How do you grip a surface where acids, bases and hydrocarbon sit side by side? That is the problem posed by our target, an HTH cro/C1-type domain-containing protein. Its helices and loops mix charged side chains with nonpolar ones, and a binder must make up for the water it strips from any charge it buries.

Here is the target: MASLGYGYYPTHPGEVLKDELEARGISQRKFADSIGMGYSVLNEILNGRRSMTTTSALIFEAALNVPADALMRLQLKYDMQTARKNTTLADRLKKIAQTAAVL

And here is our starting antibody Fv: VH: EVQLVESGGGLVQPGGSLKLSCAASGFTLSSYNMNWVRQAPGKGLEWVARIFSKRLFYDTYYADSVKDRFTISRDDSKNTAYLQMNNLKTEDTAVYYCAREDSPRGLYMDYWGQGTLVTVSS VL: QTVVTQEPSLTVSPGGTVTLTCGSSTGALTDLHRINWVQQKPGQAPRGLIGSTNNRVSGTPARFSGSLLGGKAALTLSGVQPEDEAEYYCLLSLARSWVFGGGTKLTVL

Predicted starting complex, target first:
Amino acid sequence: MASLGYGYYPTHPGEVLKDELEARGISQRKFADSIGMGYSVLNEILNGRRSMTTTSALIFEAALNVPADALMRLQLKYDMQTARKNTTLADRLKKIAQTAAVL
Amino acid sequence: EVQLVESGGGLVQPGGSLKLSCAASGFTLSSYNMNWVRQAPGKGLEWVARIFSKRLFYDTYYADSVKDRFTISRDDSKNTAYLQMNNLKTEDTAVYYCAREDSPRGLYMDYWGQGTLVTVSS
Amino acid sequence: QTVVTQEPSLTVSPGGTVTLTCGSSTGALTDLHRINWVQQKPGQAPRGLIGSTNNRVSGTPARFSGSLLGGKAALTLSGVQPEDEAEYYCLLSLARSWVFGGGTKLTVL
């Protein structure tokens, strides 16, 4: 199936990097070695299990020519959407808003 | 079939403005990054501007020679990309091409339009 | 700023083999770099030939192949045809921009 998800839902920045590695035919392990990153750290970022930091985004920009600023905006968008789906946090935020309304 | 058609070129005086269009057919523009590339008479190819797809927030980037004068944009609902050119100079005289990027396949500038001529002279 | 360097001109006989090279001022090119090749025949619009160093664009004849050779990108034409007479540009991806080489004018005699 073609990459149907690009314009339709929030993308973890790791998905962009996976596409770039696949397009170049470079394995995750070879890429990790090339940029001096632990394979497990890279794998977690590429699979959305680890957040991309600004340092990581700049390394990926240098290696793969994807703008670091855009990668970090993807990470922020992903984090916010994930957090808003957390029901425990949502309940706490509701209570905080109720308290603020009476301040 | 993939096709790109540029329009909007013409003769303009220095300091003038033009807006170029790049109409796409045979594919859905929204999935692709788009570029403008120009070629001055008798010269090589020069990259002008790039606009990312929605996935990368429609971010835009420009060659230093055109920064702050040119604006690349897109309307995915019309399957069309644009280049607004302001404060034109004689050195902007060129054939302007739009070109598609298929980033997931690593095929940068795989399809090109036929070009539209912009002439900037007194 | 990055400069991409190509041979200004090359000549090859019909049926012969020629290799065009593309070097970067920033150092040796590797498989981490995105190198594309574009063909422009006289009086025509450019067309994409090769992406990601060696991926043929649809419609690119099999006689065109891309590779990395001694830290440079290489475009090899085997069994050159008269219609291959054209200018060939390599294109290097940067994070925000693109850099074209100066182009190689290929003459088929």
């Amino acid at each position: 199936m073609a990459s149907l998800g690009y314009g339709y839902y929030p993308t973890h920045p790791g998905e962009v990097l996976k596409d770039e590695l696949e397009a170049r035919g470079i394995s995750q392990r070879k890429f990790a070695d090339s940029i001096g990153m632990g394979y497990s750290v890279l794998n977690e970022i590429l699979n959305g299990r680890r957040s991309m930091t600004t340092t990581s985004a700049l390394i990926f920009e240098a290696a793969l020519n994807v703008p670091a600023d855009a990668l970090m905006r993807l990470q922020l968008k992903y984090d916010m959407q994930t957090a808003r789906k957390n029901t425990t946090l949502a309940d706490r935020l509701k209570k905080i808003a109720q308290t603020a309304a009476v301040l | 079939e993939v096709q790109l058609v540029e329009s909007g070129g013409g003769l303009v005086q220095p300091g003038g403005s033009l807006k170029l269009s790049c109409a796409a057919s045979g594919f859905t523009l929204s999935s692709y990054n788009m570029n403008w590339v120009r070629q001055a008479p008798g010269k090589g190819l020069e990259w002008v501007a790039r606009i990312f797809s929605k996935r990368l927030f429609y971010d835009t980037y420009y060659a230093d020679s055109v920064k702050d004068r040119f604006t690349i944009s897109r309307d995915d609902s019309k399957n069309t990309a644009y280049l607004q050119m302001n404060n034109l100079k004689t050195e902007d005289t060129a054939v302007y091409y739009c070109a598609r990027e298929d980033s997931p396949r690593g095929l940068y500038m795989d399809y090109w339009g036929q070009g539209t001529l912009v002439t900037v002279s007194s | 700023q990055t400069v991409v360097t190509q041979e200004p001109s090359l000549t090859v006989s019909p049926g012969g083999t020629v290799t065009l090279t593309c070097g970067s001022s920033t150092g040796a090119l590797t498989d981490l770099h995105r190198i594309n090749w574009v063909q422009q025949k006289p009086g025509q619009a450019p067309r994409g030939l090769i992406g990601s160093t060696n991926n043929r664009v649809s419609g690119t004849p099999a006689r065109f192949s891309g590779s990395l050779l001694g830290g440079k990108a290489a475009l090899t034409l085997s069994g050159v045809q008269p219609e291959d007479e054209a200018e060939y540009y390599c294109l290097l991806s940067l994070a925000r921009s693109w850099v074209f080489g100066g182009g190689t004018k290929l003459t088929v005699l």

The structures and binding effects you will hear about, however plausible, are computed predictions, not measurements. Numbering is sequential along each chain. Binder residues are marked VH or VL, and unmarked residues belong to the target. Each variant is compared with the best design so far, the parent sequence.

## Variant 1: VL 94

The predicted change in binding for VL L94->S is a decrease. This CDR-L3 leucine only grazes the target's N65, and with serine there is no reliable model of the complex. So slight a contact explains little, though the leucine may help shape its loop.

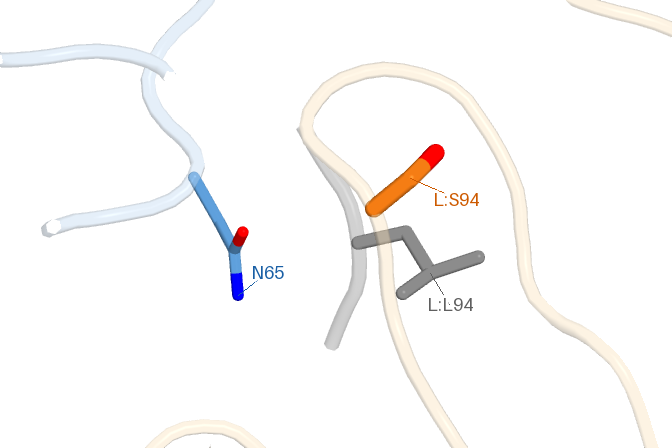
VL L94->S beside target N65, with the old side chain gray, the new one orange and the target blue. Only one of the repeated predictions is pictured each time, with dashes for its possible hydrogen bonds; the discussion ignores those that don't recur across predictions.

## Variant 2: VH 59, VL 32 and 93

If the binder is given VH D59->R + VL L32->F + VL S93->Y, it is expected to bind far worse. In the parent, VH D59 forms a salt bridge with R73, VL L32 lies against I26 and F31, and VL S93 makes a backbone hydrogen bond to N65. The variant cannot be placed confidently. Repulsion between arginines and crowding by the new rings are both possible causes.

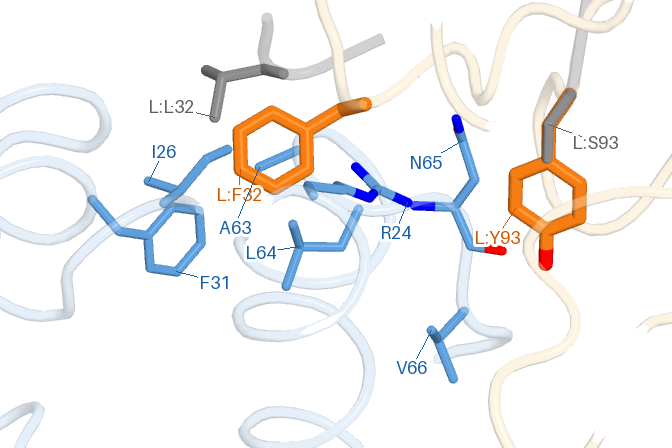
VL L32->F + VL S93->Y, laid onto the parent's pose, near target R24, I26, F31 and N65.

## Variant 3: VH 102

The VH D102->G variant is predicted to bind about as well as the parent sequence. Neither residue keeps a steady contact from this CDR-H3 position, so the carboxylate seems dispensable. With nothing gained, we keep the starting design.

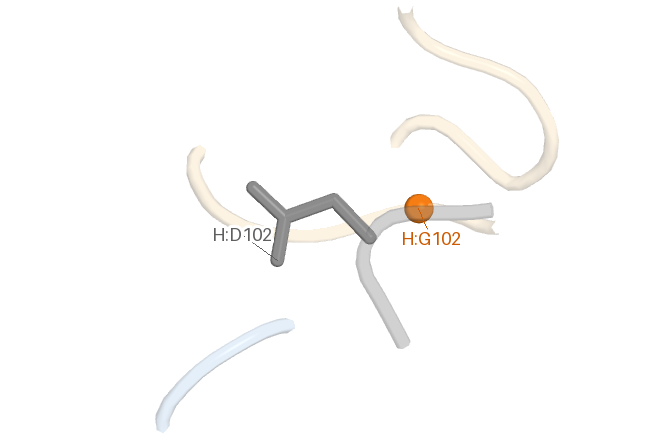
VH D102->G, with the parent laid onto the new pose and no target residue close enough to draw.

## Variant 4: VH 33 and 107, VL 55

Predicted affinity for VH N33->H + VH L107->S + VL N55->K is greatly improved. In CDR-L2, the asparagine merely brushes A23, whereas the lysine hydrogen-bonds to the backbone of E22 and A23. Its longer reach plausibly brings an amine to their carbonyl oxygens. Elsewhere, VL A95 gains contact with P67 and VL S93 loses its bond to N65.

Neither VH position steadily engages the target before or after, but indirect effects are possible, so we cannot credit the lysine alone. All three mutations go forward.

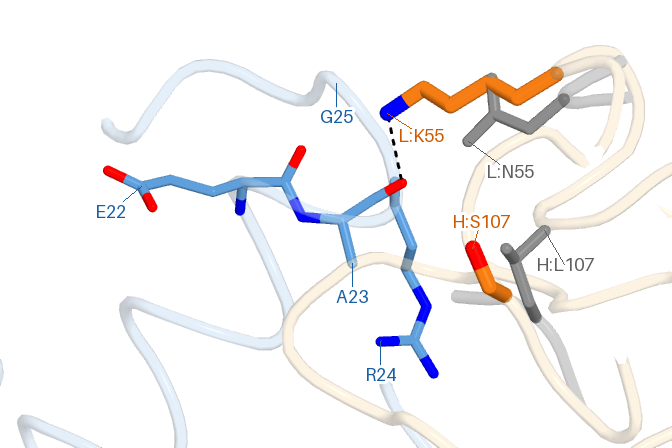
VL N55->K + VH L107->S, with target E22, A23, R24 and G25.

## Variant 5: VH 55 and 57, VL 93

Engineered into the new parent, VH R55->K + VH F57->K + VL S93->L sharply loosens predicted binding. In CDR-H2, VH R55 pairs with D19 and rests against T11 and V16, while VH F57 covers R73 and L74. VL S93 just skims N65. No dependable pose emerges for the variant, but trading a ring for a positive charge beside R73 looks unfavorable.

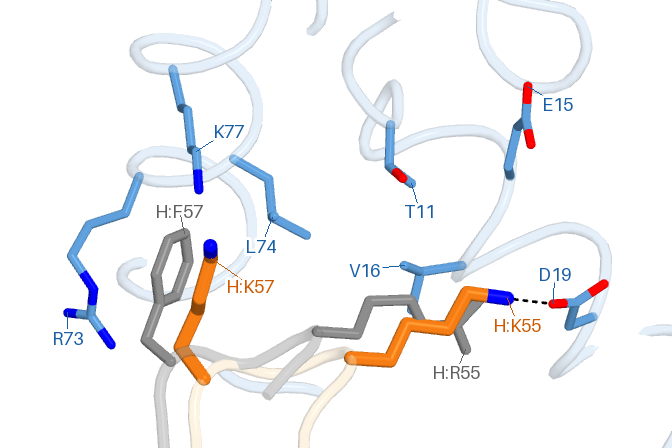
VH R55->K + VH F57->K, with target T11, V16, D19, R73 and L74.

## Variant 6: VL 95

For VL A95->G, the computed change in binding is a large decrease. This CDR-L3 alanine nestles among E61, N65, V66 and P67, and the glycine version yields no trustworthy complex. Removing a methyl group probably costs close packing and may also leave the loop too flexible.

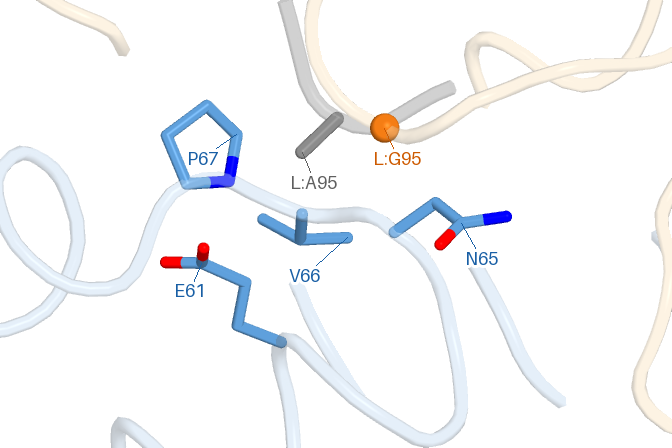
VL A95->G among target E61, N65, V66 and P67.

## Variant 7: VL 30, 33 and 96

Give the binder VL T30->N + VL H33->I + VL R96->Y, and it is predicted to bind worse. The arginine forms salt bridges with E61 and D69. Tyrosine still meets P67 and hydrogen-bonds to E61, but has no charge to offer, which may explain the loss.

VL 30 has no steady contact either way, and VL 33 gives up faint contacts with R24 and N65. Nearby, VL S93 regains its bond to N65 while VL A95 loses P67.

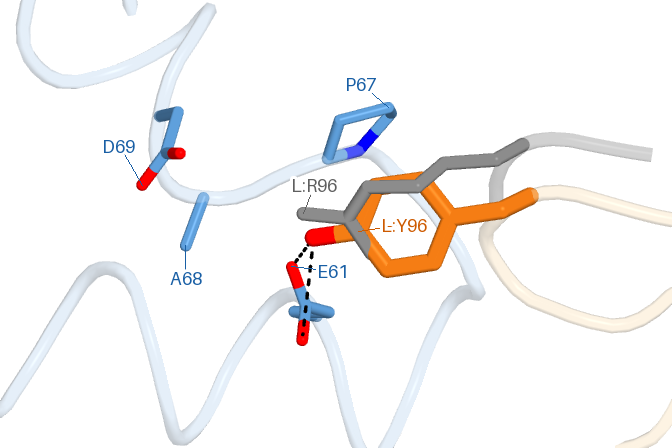
VL R96->Y facing target E61, P67, A68 and D69.

## Variant 8: VH 57 and 108, VL 32

The VH F57->K + VH Y108->D + VL L32->I variant is modelled as a far weaker binder, with no convincing pose. VH Y108 has no steady contact to lose, but lysine again replaces the ring against R73 and L74. Isoleucine, branching closer to the backbone than leucine, may also fit I26 and F31 less well. We cannot separate these effects.

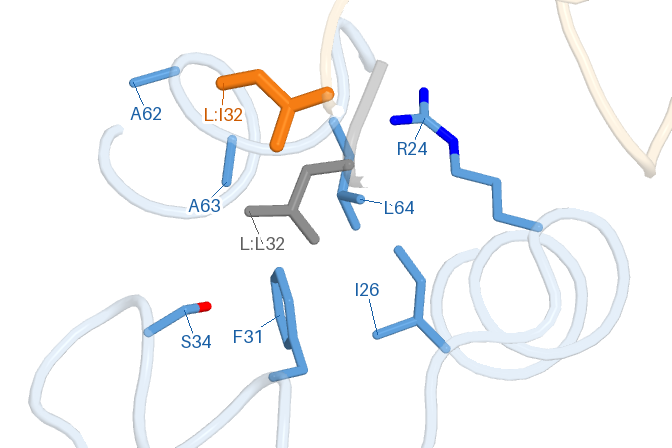
VL L32->I near target R24, I26, F31 and L64.

## Variant 9: VH 103, VL 31 and 97

Predicted affinity for VH S103->T + VL D31->P + VL S97->T is compromised. VH S103 hydrogen-bonds to E20, whereas threonine only brushes E20 and A23. VL D31 leans on I26 and pairs with K30, whereas proline just grazes R24 and I26. VL 97 makes no lasting contact in either form. The lost polar interactions are plausible causes, as is proline's constraint on CDR-L1.

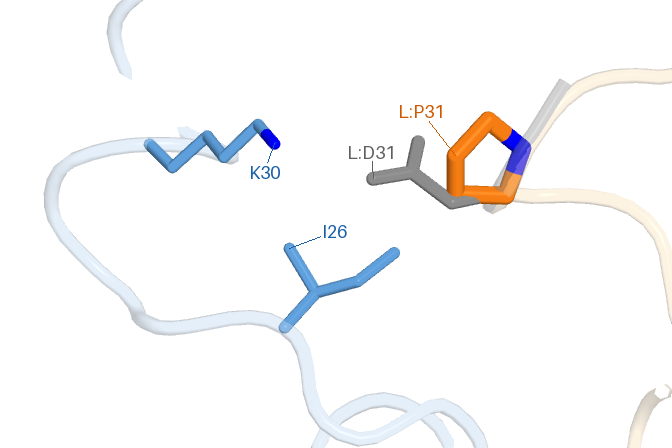
VL D31->P beside target I26 and K30.

## Variant 10: VL 93

Introduced into the parent sequence, VL S93->Q tightens predicted binding. Serine lightly touches N65, and the longer glutamine lightly touches both N65 and R24, while VL A95 loses its contact with P67. A flexible amide may suit these polar neighbors, but the contacts do not really explain the gain. We carry the glutamine forward.

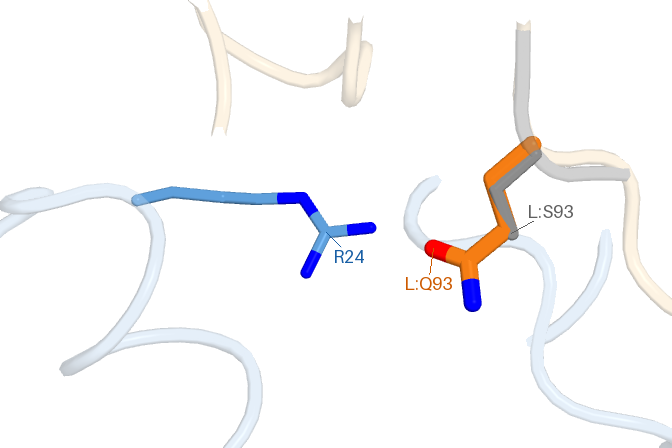
VL S93->Q beside target R24.

## Variant 11: VL 96

The predicted effect of VL R96->Y on binding is a large decrease. Now we see this mutation alone. In the current parent, arginine forms a salt bridge with E61 and lies against P67. Tyrosine contacts both and hydrogen-bonds to E61. Since the partners stay the same, the likeliest reading is that this acidic patch favors a positive charge.

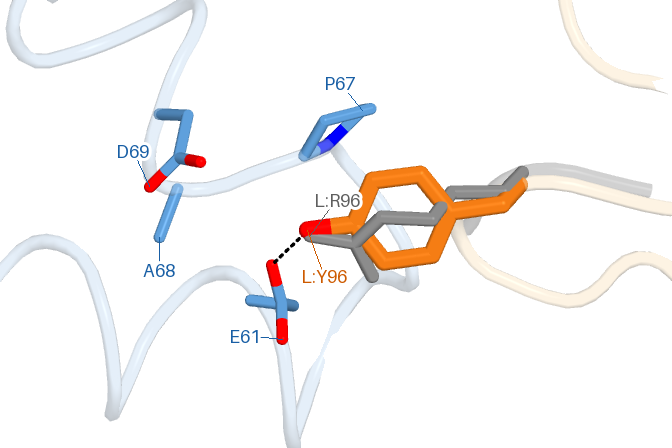
VL R96->Y with target E61, P67, A68 and D69.

## Variant 12: VH 103, VL 29 and 96

With VH S103->T + VL L29->I + VL R96->Y, the binder is expected to bind worse. Tyrosine again turns the E61 salt bridge into a hydrogen bond, and threonine again gives up the bond to E20. VL 29 has no steady contact before or after. This time VH Y108 picks up a hydrogen bond to E20, which might help soften the loss.

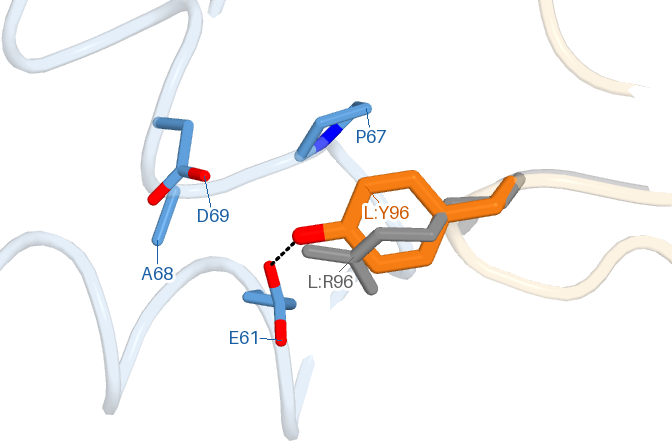
VL R96->Y in this variant, near target E61, P67, A68 and D69.

## Variant 13: VL 34

The VL R34->W variant is about equal to the parent in computed binding. Arginine pairs with E20 but also lies against the like-charged R24. Tryptophan rests on R24 and L64 and hydrogen-bonds to the backbone of A63.

The surroundings adjust: VH R105 meets A23, VL L32 meets A63, and VL S52 meets R24. Meanwhile VL D31 loses I26 and K30, and VL L32 loses its backbone bond to R24. Gains and losses apparently cancel, and we keep the arginine.

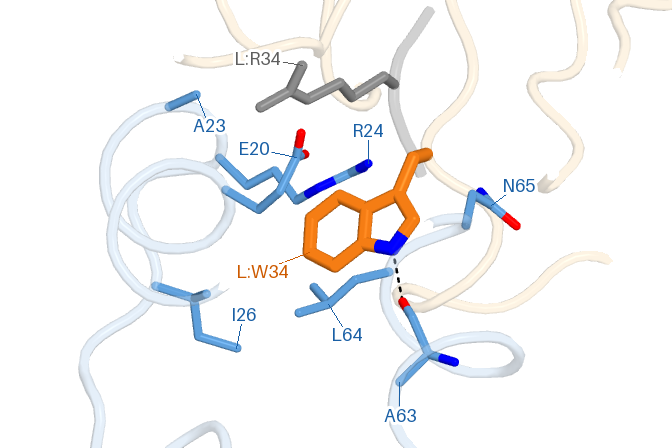
VL R34->W among target E20, R24, A63 and L64.

## Variant 14: VH 105

Predicted affinity for VH R105->K is essentially unaltered. This CDR-H3 arginine has no persistent partner, and lysine only skims A23. Keeping the charge at a peripheral position seems to change little, so the parent stands.

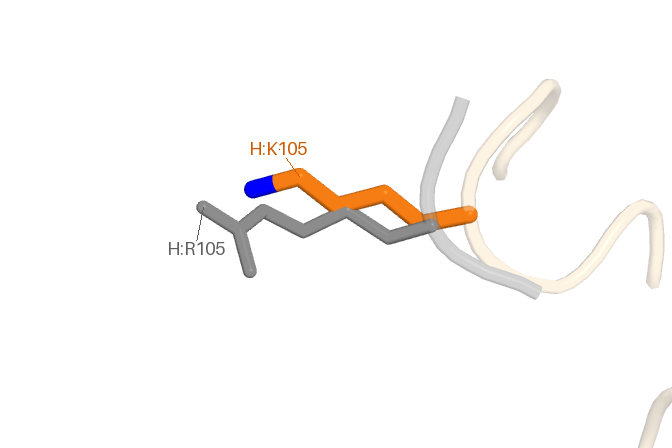
VH R105->K, with no target residue close enough to draw.

## Variant 15: VL 32, 94 and 95

Built into the parent, VL L32->T + VL L94->W + VL A95->V greatly loosens modelled binding, leaving no reliable pose. Threonine may be too short and polar to replace leucine against I26 and F31. Valine may crowd the spot where alanine fits against E61 and N65, and tryptophan adds bulk where leucine scarcely reaches N65. Any of these could contribute.

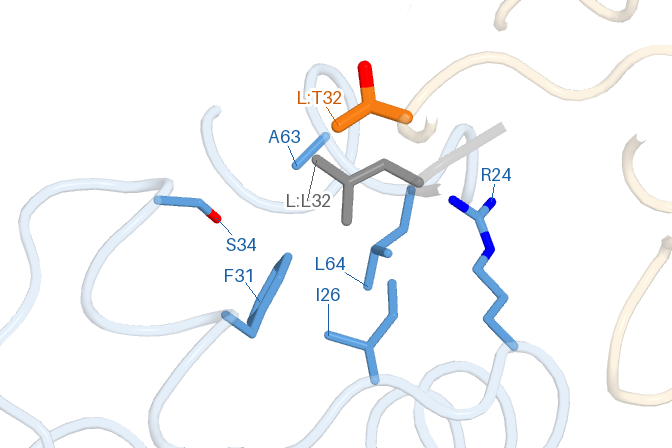
VL L32->T near target R24, I26, F31 and L64.

## Variant 16: VH 57

For VH F57->V, the predicted change in binding is a steep decrease. Phenylalanine spans A70, R73 and L74, while valine only brushes R73, L74 and K77. Hydrophobicity without reach seems insufficient.

VH L56 gains contacts with V16 and L74, and VH Y61 with P67. Against that, VH R55 loses T11, VL R96 loses P67, and VL S52 loses its bond to A23.

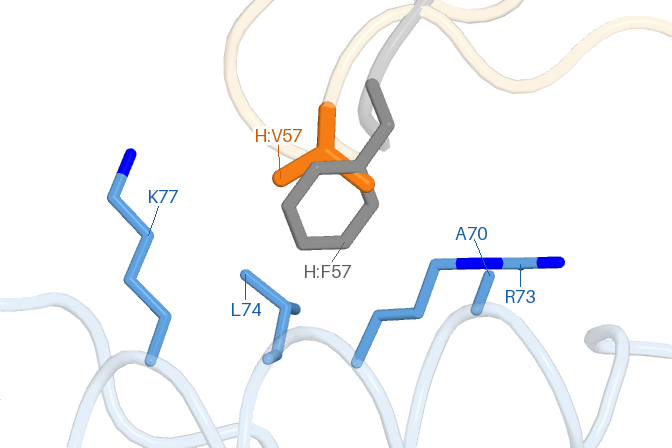
VH F57->V facing target A70, R73, L74 and K77.

## Variant 17: VH 55, VL 32 and 52

If we give the binder VH R55->V + VL L32->K + VL S52->E, it is predicted to bind far worse. With no credible pose, we must reason from the parent. Valine cannot keep the salt bridge to D19, and lysine brings charge to the nonpolar I26 and F31. Glutamate lacks the hydroxyl that probably bonds to the backbone of A23. Their separate costs are unknown.

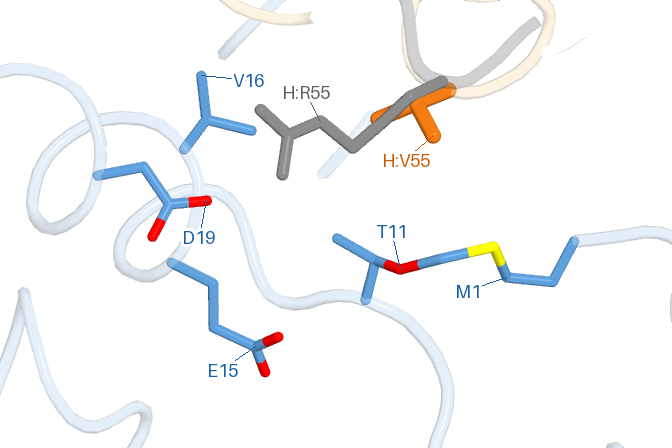
VH R55->V near target T11, E15, V16 and D19.

## Variant 18: VH 52 and 57, VL 55

The VH F52->I + VH F57->L + VL K55->R variant is predicted to be a much weaker binder. Isoleucine loses the ring's contact with P67. Leucine keeps R73 and L74 but exchanges A70 for K77, and arginine loses lysine's bond to the A23 backbone.

Elsewhere, VH L56 gains V16, VH Y61 gains P67 and VL Q93 bonds to N65, while VH R55 loses T11, VL D31 loses I26 and VL L32 loses F31. Each mutation preserves charge or hydrophobicity, which suggests that shape matters too.

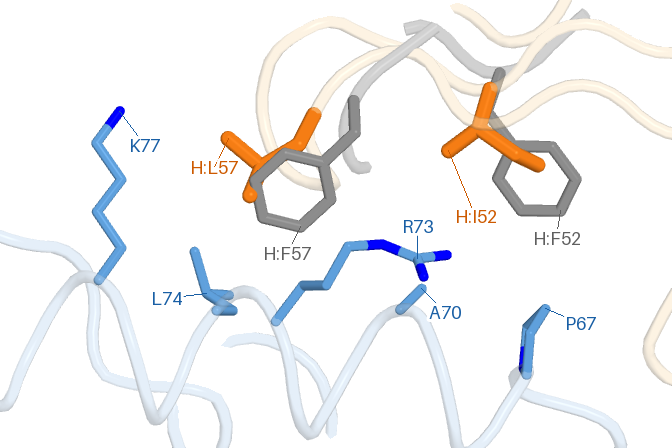
VH F52->I + VH F57->L, with target P67, A70, R73, L74 and K77.

## What this target asks for

The best design carries VH N33->H + VH L107->S + VL N55->K + VL S93->Q. It is predicted to bind far better than the start, with moderate confidence in the modelled interface.

Here is its sequence: VH: EVQLVESGGGLVQPGGSLKLSCAASGFTLSSYHMNWVRQAPGKGLEWVARIFSKRLFYDTYYADSVKDRFTISRDDSKNTAYLQMNNLKTEDTAVYYCAREDSPRGSYMDYWGQGTLVTVSS VL: QTVVTQEPSLTVSPGGTVTLTCGSSTGALTDLHRINWVQQKPGQAPRGLIGSTNKRVSGTPARFSGSLLGGKAALTLSGVQPEDEAEYYCLLQLARSWVFGGGTKLTVL

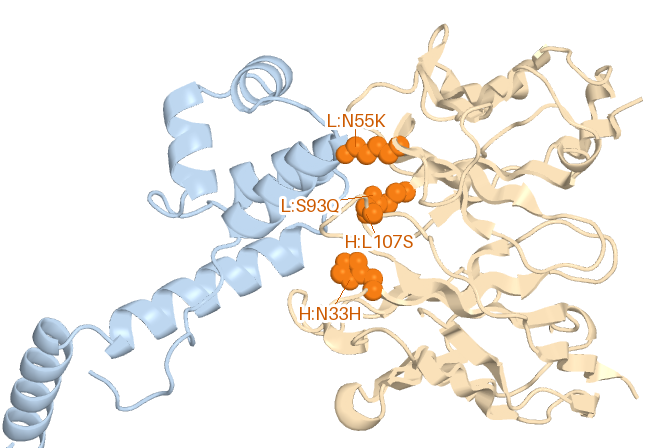
The whole final complex, with the target pale blue, the binder pale orange and side chains that differ from the start as orange spheres.

Single mutations give the clearest lessons. The predictions favor a large aromatic side chain at VH 57 against A70, R73 and L74, alanine at VL 95 beside E61 and N65, arginine at VL 96 opposite E61, and glutamine at VL 93.

Less certainly, because the evidence comes from combinations, they favor leucine at VL 32 against I26 and F31, phenylalanine at VH 52 against P67, and the salt bridges from VH R55 to D19 and VH D59 to R73. They also favor hydrogen-bond donors: VL K55 and VL S52 at the A23 backbone, and VH S103 at E20.

There is room for tryptophan at VL 34, glycine at VH 102 and lysine at VH 105. What the predictions disfavor is shrinking the closely fitted side chains, removing the charge facing E61 and, probably, placing new charges against the target's nonpolar patches.